A helical minibinder against a LAGLIDADG homing endonuclease domain protein

The starting design was a 71-residue minibinder that laid its second and third helices against a largely helical surface of a LAGLIDADG homing endonuclease domain-containing protein from Flavobacteriaceae.

Target sequence: MPTKNYQLVPFTVPEHLVYYFCKKLGTDVEVLNADSSCTALVISKHTFYGQKIYSTLGKATYHKTPKTNFYLKISNDLRTNYPSYPDGRYVNYTVDKETYYFVERHLQQLLKTELMSFVGGAVFAHHNLKGTKKGITHKAITQFMMQNHIPLTETSFENLRKLHYRTKKSGKAIVIK

Starting design: MTAKELKKVLEELLKDNSLDAILEAAQLVDEYYENSDEKDLTPEDALELFKILRKKNDEIHKEFLEKFKSN

Computed backbone of the complex, before any changes:
């Protein structure tokens, strides 16, 4: 028996971020369809991010929810503070653009810090044991993906490899004065 | 810069308790490791510094994730 009325709000992010997030937030993650991998994160209005998301929900322009890799599961219990159709049906919600960016940015930063910590540690440990750091970054990224249940696809690997490389390089652009 | 000096810089940076501080710390270790003589910053030294960084990272991640879960 359903206990709450809800809707799925599209929240499209890169595939590797979806899996990383699902791994970290597993108890609030739902698989929505037995025949497809539609994933949703349950958003409570009582959390820090939930309050921000719920307070900035808008009316979507779509009539049928777009198909995407990731959704936010949003409660419809907030009738008095949100728009509805004239006949009382709930409107389709969308996440405010700035709120979307804020949430996605924080998730990306969380991934970055763990990726850099994991890969960096593996490279230095390998160098300490073998006398060279060559050949370990590729393996370390693969191991990072496995630990976080990120499918070992070429696309996800390349996204993480590029993220790691760019993150290492950004510090050299800072003038030390 | 010696490993001891770099460790002190990292410990001050990591007092900020932010994800940005973690990234800055990682970048500093990488930069000095790539540009320093191994006499000044050995692979073992760099690994030890990264262990400190990883411990701090785990603490900050725990706090961040609690903001999503309310638990």

Binder L19, I22 and L23 gathered around target T113, while binder Y33, A46, L47 and F50 surrounded target F124. Near the binder's C-terminus, F64, L65 and F68 covered a patch that included target L25, Y49 and L110. All structures and binding outcomes described here were computed, and none has been measured.

Round 1. The change N57→F replaced a binder asparagine that hydrogen-bonded to target T113. In simulations of the complex, the variant bound less favorably than the starting design. The ring reached target L110, T113 and E114, but the hydrogen bond disappeared, as did contacts made by binder L23, L47 and R54. The added bulk may have unsettled the surrounding fit.

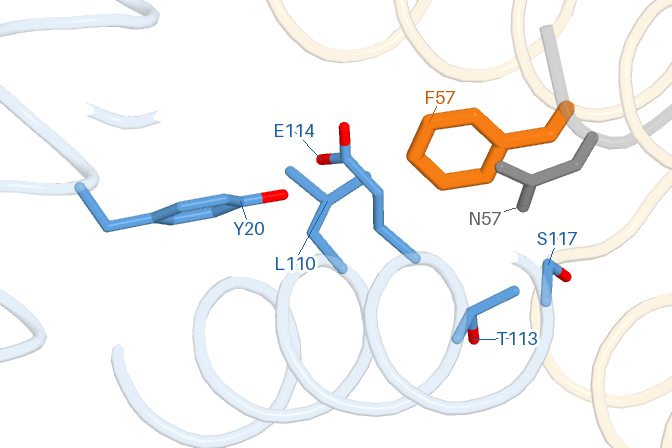
N57→F near target L110, T113 and E114, with the old side chain gray, the new one orange and target residues blue. Only one of the repeated predictions is pictured each time, with dashes for its possible hydrogen bonds; the text goes by what most predictions agree on, which may be fewer bonds.

Round 2. R54→F altered a binder residue resting against target S117. Modelled with the target, the variant was seemingly a much weaker binder than the starting design. No reliable pose emerged, perhaps because a rigid ring could not fit where a flexible polar chain had lain.

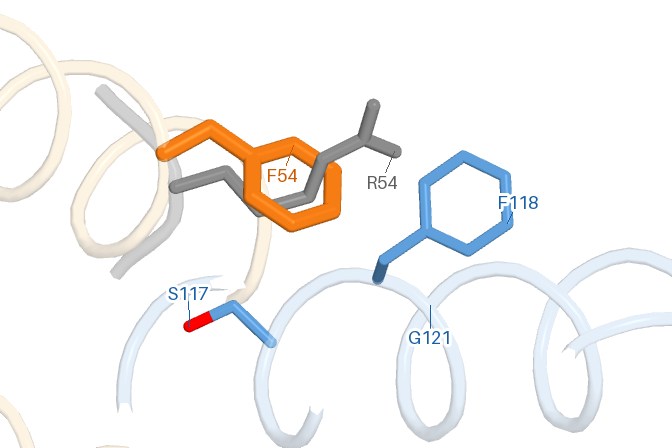
R54→F beside target S117, F118 and G121.

Round 3. In L65→V/K67→M, the binder's leucine had touched target K24 and L25, and its lysine had lain against target F48 and Y49, with a backbone hydrogen bond to F48. Given these changes, the model expected greatly diminished binding. The binder could not be placed with confidence, and the effects of the two changes could not be separated.

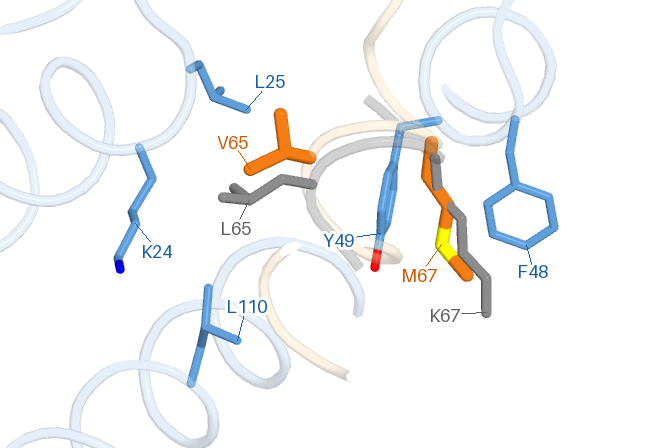
L65→V/K67→M near target K24, L25, F48 and Y49.

Round 4. Q27→N/F68→L shortened a binder glutamine hydrogen-bonded to target S170 and the T167 backbone, and removed a ring nestled among target L25, L41, Y49 and L107. Built from the starting design, the variant was predicted to be by far the weaker binder. Its pose was uncertain. Either smaller side chain might have fallen short of its partners.

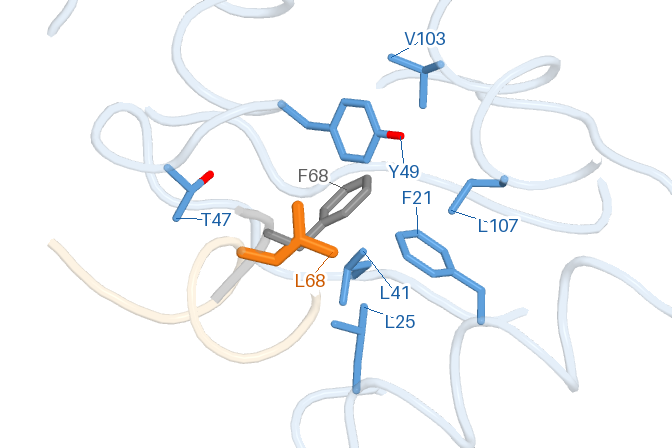
F68→L among target L25, L41, Y49 and L107.

Round 5. L23→Y replaced a binder leucine lying against target K112, T113 and M116. Our calculations indicated that the change strongly disfavored complex formation. They yielded no dependable arrangement, suggesting that this site lacked room for tyrosine.

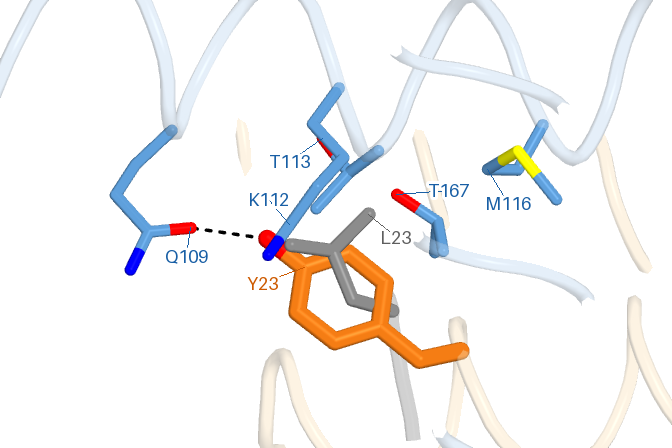
L23→Y near target K112, T113 and M116.

Round 6. D30→Y/E44→K exchanged two binder acids, the first touching target K168 and the second only grazing target N128. Were the binder to take on both, the predicted result would be improved binding, and this variant became the best design so far. Y30 kept the K168 contact and added target F124, while K44 remained peripheral. Aromatic packing was a plausible reason, although neither change was tried alone.

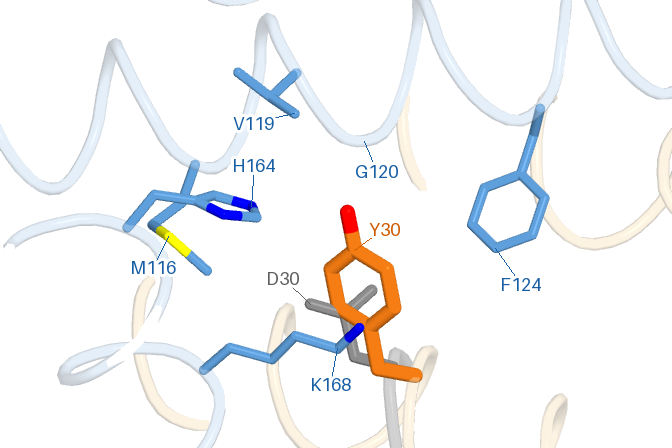
D30→Y near target F124, H164 and K168.

Round 7. Y33→W/R54→S/K69→S involved a binder tyrosine that touched target F124 and hydrogen-bonded to H127, the arginine against target S117, and a lysine loosely near target L25, D28 and T47. In simulations, the variant bound far less favorably than the best design so far. W33 touched F124 and H127 without the hydrogen bond, S54 scarcely reached S117, and S69 stayed marginal. Either the lost bond or the thinner packing could have mattered.

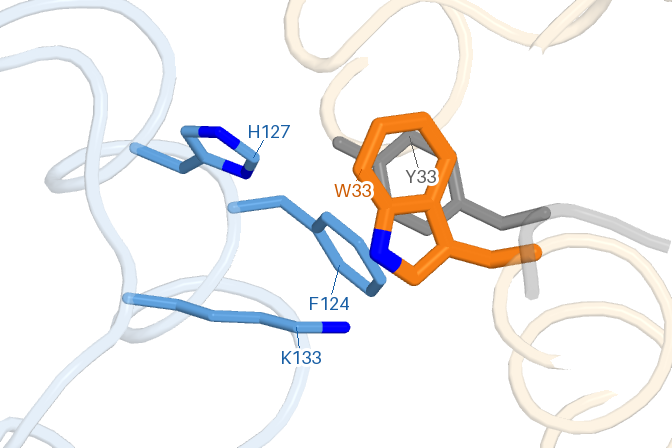
Y33→W beside target F124 and H127.

Round 8. E24→K/N57→K placed lysines where the binder had brushed target I174 and V175 and hydrogen-bonded to target T113. The modelled variant appeared to bind much more weakly than the best design so far. Binder K24 met target I174, and K57 formed a salt bridge with target E114 but also approached the target's own K24. The pose shifted, and binder L19 and L23 left target T113. Charge repulsion may have offset the salt bridge.

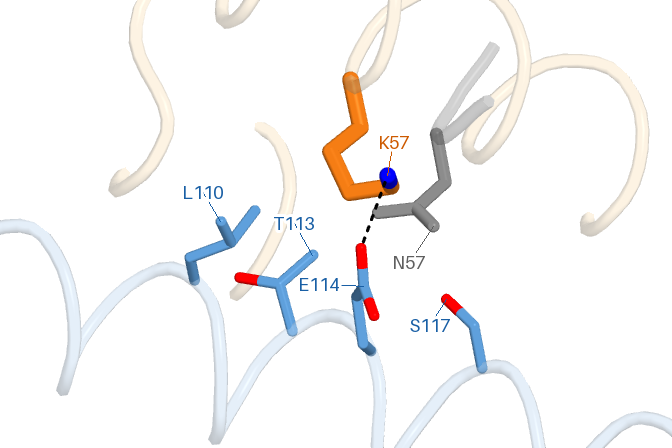
N57→K near target L110, T113 and E114.

Round 9. Q27→E put a charge on a binder residue that, in the best design so far, only skimmed target K168. Given this change, the model expected sharply diminished binding. E27 lay loosely by target T167, S170 and G171. These faint contacts did not explain the loss, though an acid with no salt-bridge partner can be costly to remove from water.

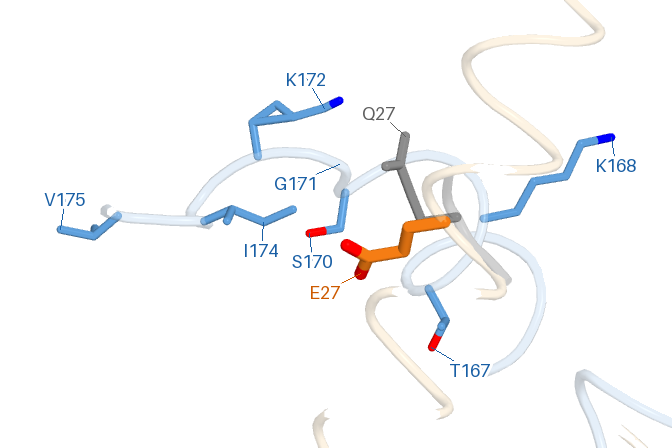
Q27→E near target T167, K168, S170 and G171.

Round 10. L19→D/A46→V altered a binder leucine against target Q109, L110 and T113 and an alanine against target F124. Built from the best design so far, the variant was computed to be much the weaker binder. No convincing complex was found. A charge in place of nonpolar packing, or a branched side chain in a tight space, could have been responsible.

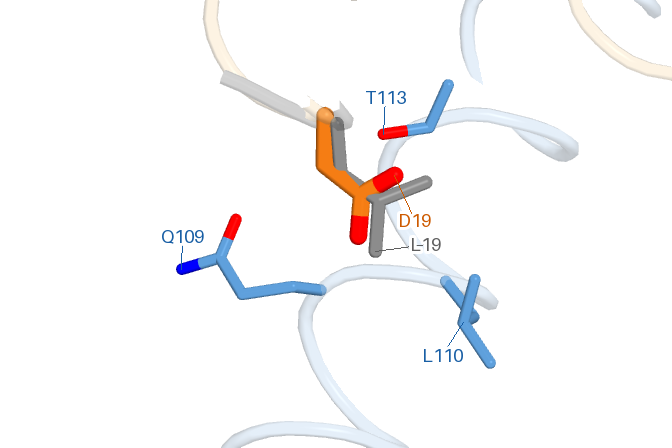
L19→D beside target Q109, L110 and T113.

Round 11. In L23→E/L28→I/K67→L, binder L23 had touched target K112 and T113, L28 had no persistent target contact, and K67 had leaned on target Y49. Our calculations indicated that the set strongly disfavored complex formation. The binder had no well-defined pose. Putting a charge at position 23 was a plausible cause, but was not tested separately.

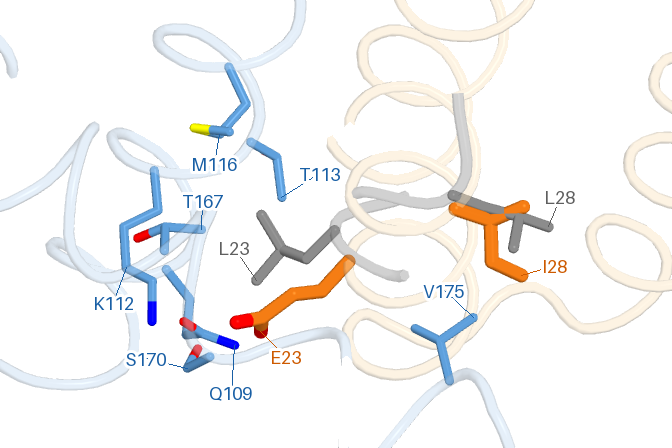
L23→E/L28→I overlaid on the earlier design's pose, near target K112, T113 and M116.

Round 12. R54→Q changed the binder arginine beside target S117. With this change, binding was predicted to improve, and the variant became the best design so far. Q54 retained the contact and added a hydrogen bond to the S117 backbone. Elsewhere, binder E34 paired with target K169, and binder N57 and L65 gained contacts with target E114 and L25, respectively. Glutamine seemingly offered a combination of reach and hydrogen bonding that phenylalanine and serine lacked.

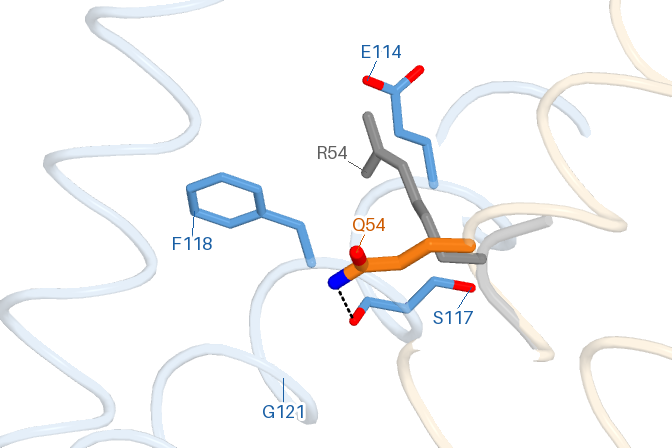
R54→Q near target E114, S117 and G121.

Round 13. L47→A/N57→F trimmed a binder leucine spanning target G121, F124 and A125, and replaced the asparagine that hydrogen-bonded to target T113 and touched E114. In simulations, the variant bound about as favorably as the best design so far, and it was not kept. A47 no longer reached G121. F57 covered target L110, T113 and E114, while binder H61 lost its packing and backbone hydrogen bond with L110. Gains and losses may have cancelled.

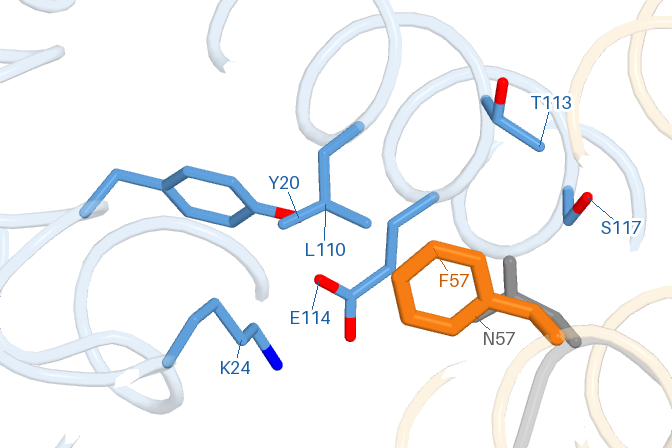
N57→F near target L110, T113 and E114.

Round 14. L13→I changed a residue in the binder's first helix that made no lasting target contact. The modelled variant was seemingly a weaker binder than the best design so far. I13 also stayed clear of the target, while binder Y30 gained a hydrogen bond to the target G120 backbone and binder N57 lost touch with target E114. The contacts gave no clear explanation.

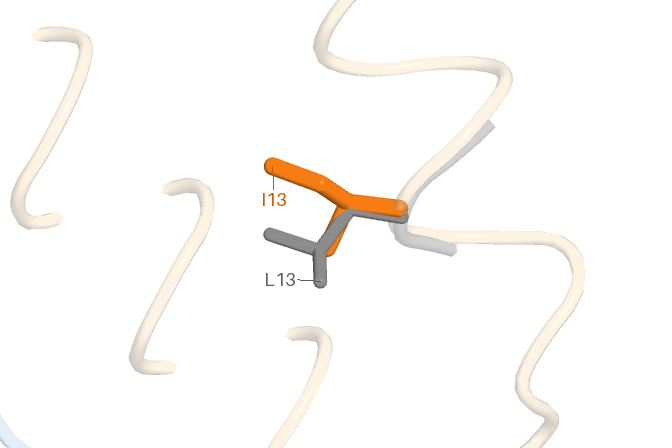
L13→I, with no target residue close enough to be drawn.

Round 15. N57→F/H61→S/E66→K replaced the binder asparagine bonded to target T113, a histidine bonded to T113 and the L110 backbone, and a glutamate with no steady target partner. Given all three changes, the model expected improved binding, and this became the best design so far. F57 covered target L110, T113 and E114, S61 hardly touched L110, and K66 stayed off the interface. Binder F64 gained target F21 and Y49. Shrinking residue 61, one helical turn away, may have made room for the ring that had not helped alongside histidine, although the changes' separate shares were unknown.

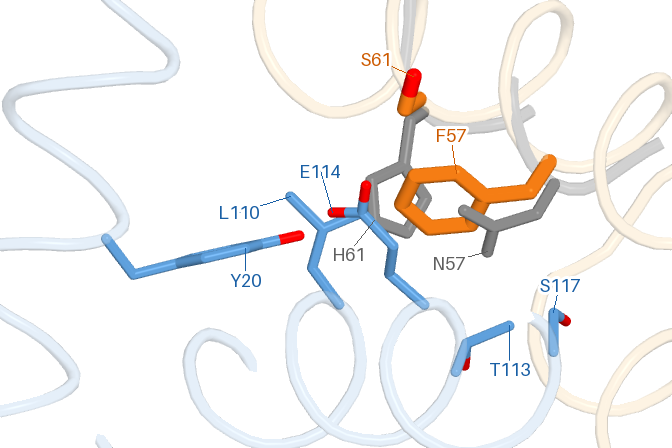
N57→F/H61→S near target L110, T113 and E114.

Round 16. P43→T/F50→Y altered a binder proline against target H127 and N128 and a ring lying over target S117, G120, G121 and F124. Built from the best design so far, the variant was predicted to be far the weaker binder. T43 made only glancing contacts. Y50 kept the same neighbors, but binder Y30 lost target F124 and binder L47 lost target G121. The extra hydroxyl may have crowded the glycines, or the proline's packing may have been missed.

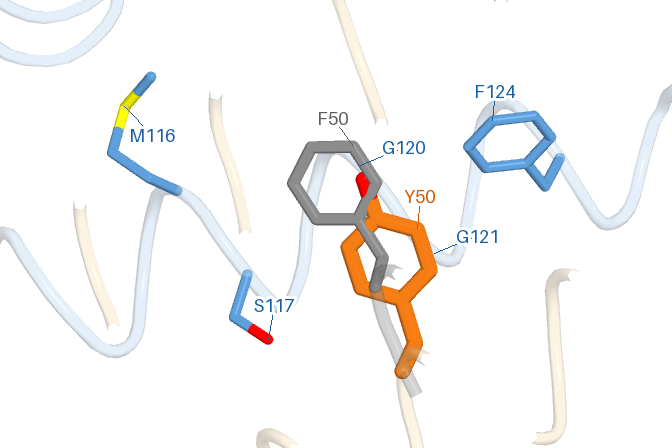
F50→Y over target S117, G120, G121 and F124.

Round 17. A46→L/F57→K enlarged the binder alanine against target F124 and removed the ring covering target L110, T113 and E114. Our calculations indicated that the pair strongly disfavored complex formation. L46 still touched F124, and K57 formed a salt bridge with E114 but did not reach L110. Binder F50 also lost target G121. Crowding at position 46 or reduced nonpolar cover at 57 could have outweighed the charge pair.

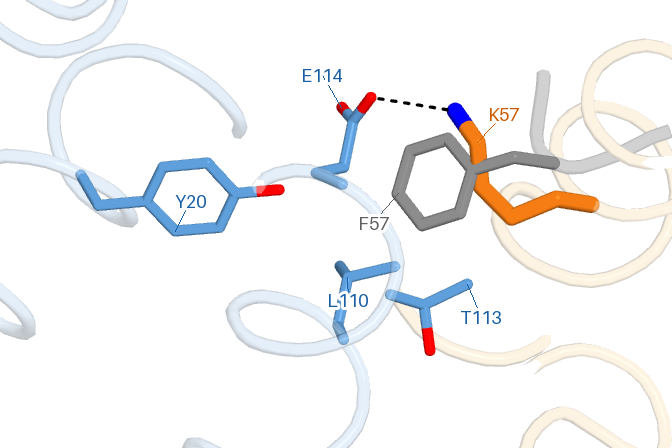
F57→K near target L110, T113 and E114.

Round 18. L65→V shortened a binder leucine that by now touched target F21, K24, L25 and L110. Were the binder to take on this change, the predicted result would be a large loss of binding. V65 kept K24 and L25 but missed F21 and L110, and binder L19, Y30 and L47 lost contacts too. Leucine's reach appeared important, which might also account for round 3.

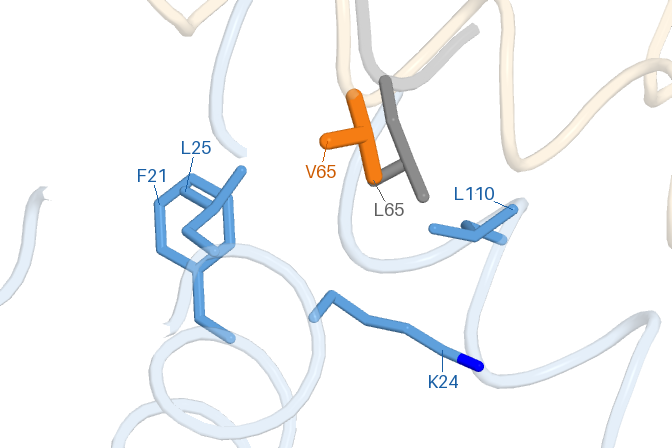
L65→V among target F21, K24, L25 and L110.

The best design overall came from round 15 and carried D30→Y/E44→K/R54→Q/N57→F/H61→S/E66→K. It had a confidently modelled interface and was predicted to bind far better than the starting design.

Final design: MTAKELKKVLEELLKDNSLDAILEAAQLVYEYYENSDEKDLTPKDALELFKILQKKFDEISKEFLKKFKSN

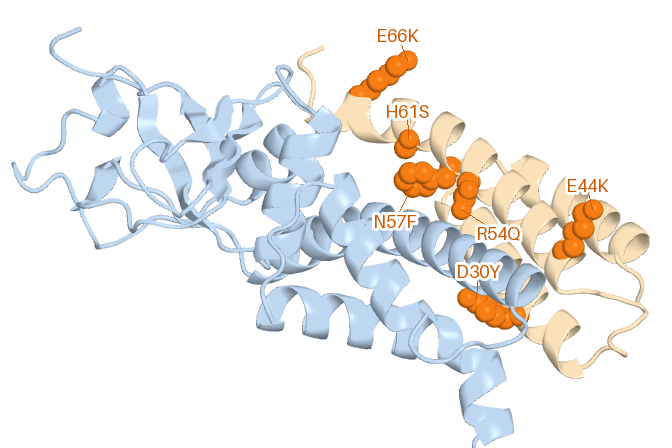
The final complex, with the target pale blue, the binder pale orange and side chains that differ from the start as orange spheres.

For this target, the predictions favored closely fitted nonpolar side chains in three areas. Binder L19, I22 and L23 lay around target T113, joined by F57, which was part of an improvement only with S61 and K66. Binder Y30, Y33, A46, L47 and F50 enclosed target F124 and the nearby glycines. Binder F64, L65 and F68 covered the patch formed by target F21, L25, Y49 and L110, where position 65 needed leucine's length. Among polar residues, the predictions favored neutral glutamines at binder positions 27 and 54, which in the final model hydrogen-bonded to the target backbone at T167 and S117.

Single changes argued against tyrosine at binder position 23, glutamate at 27, phenylalanine at 54, valine at 65 and even isoleucine at 13, away from the interface. Combined changes, which gave less certain evidence, argued against acids at 19 and 23, larger residues at 46, tyrosine at 50, leucine at 68 and lysine at 57, whose salt bridge never accompanied a predicted gain.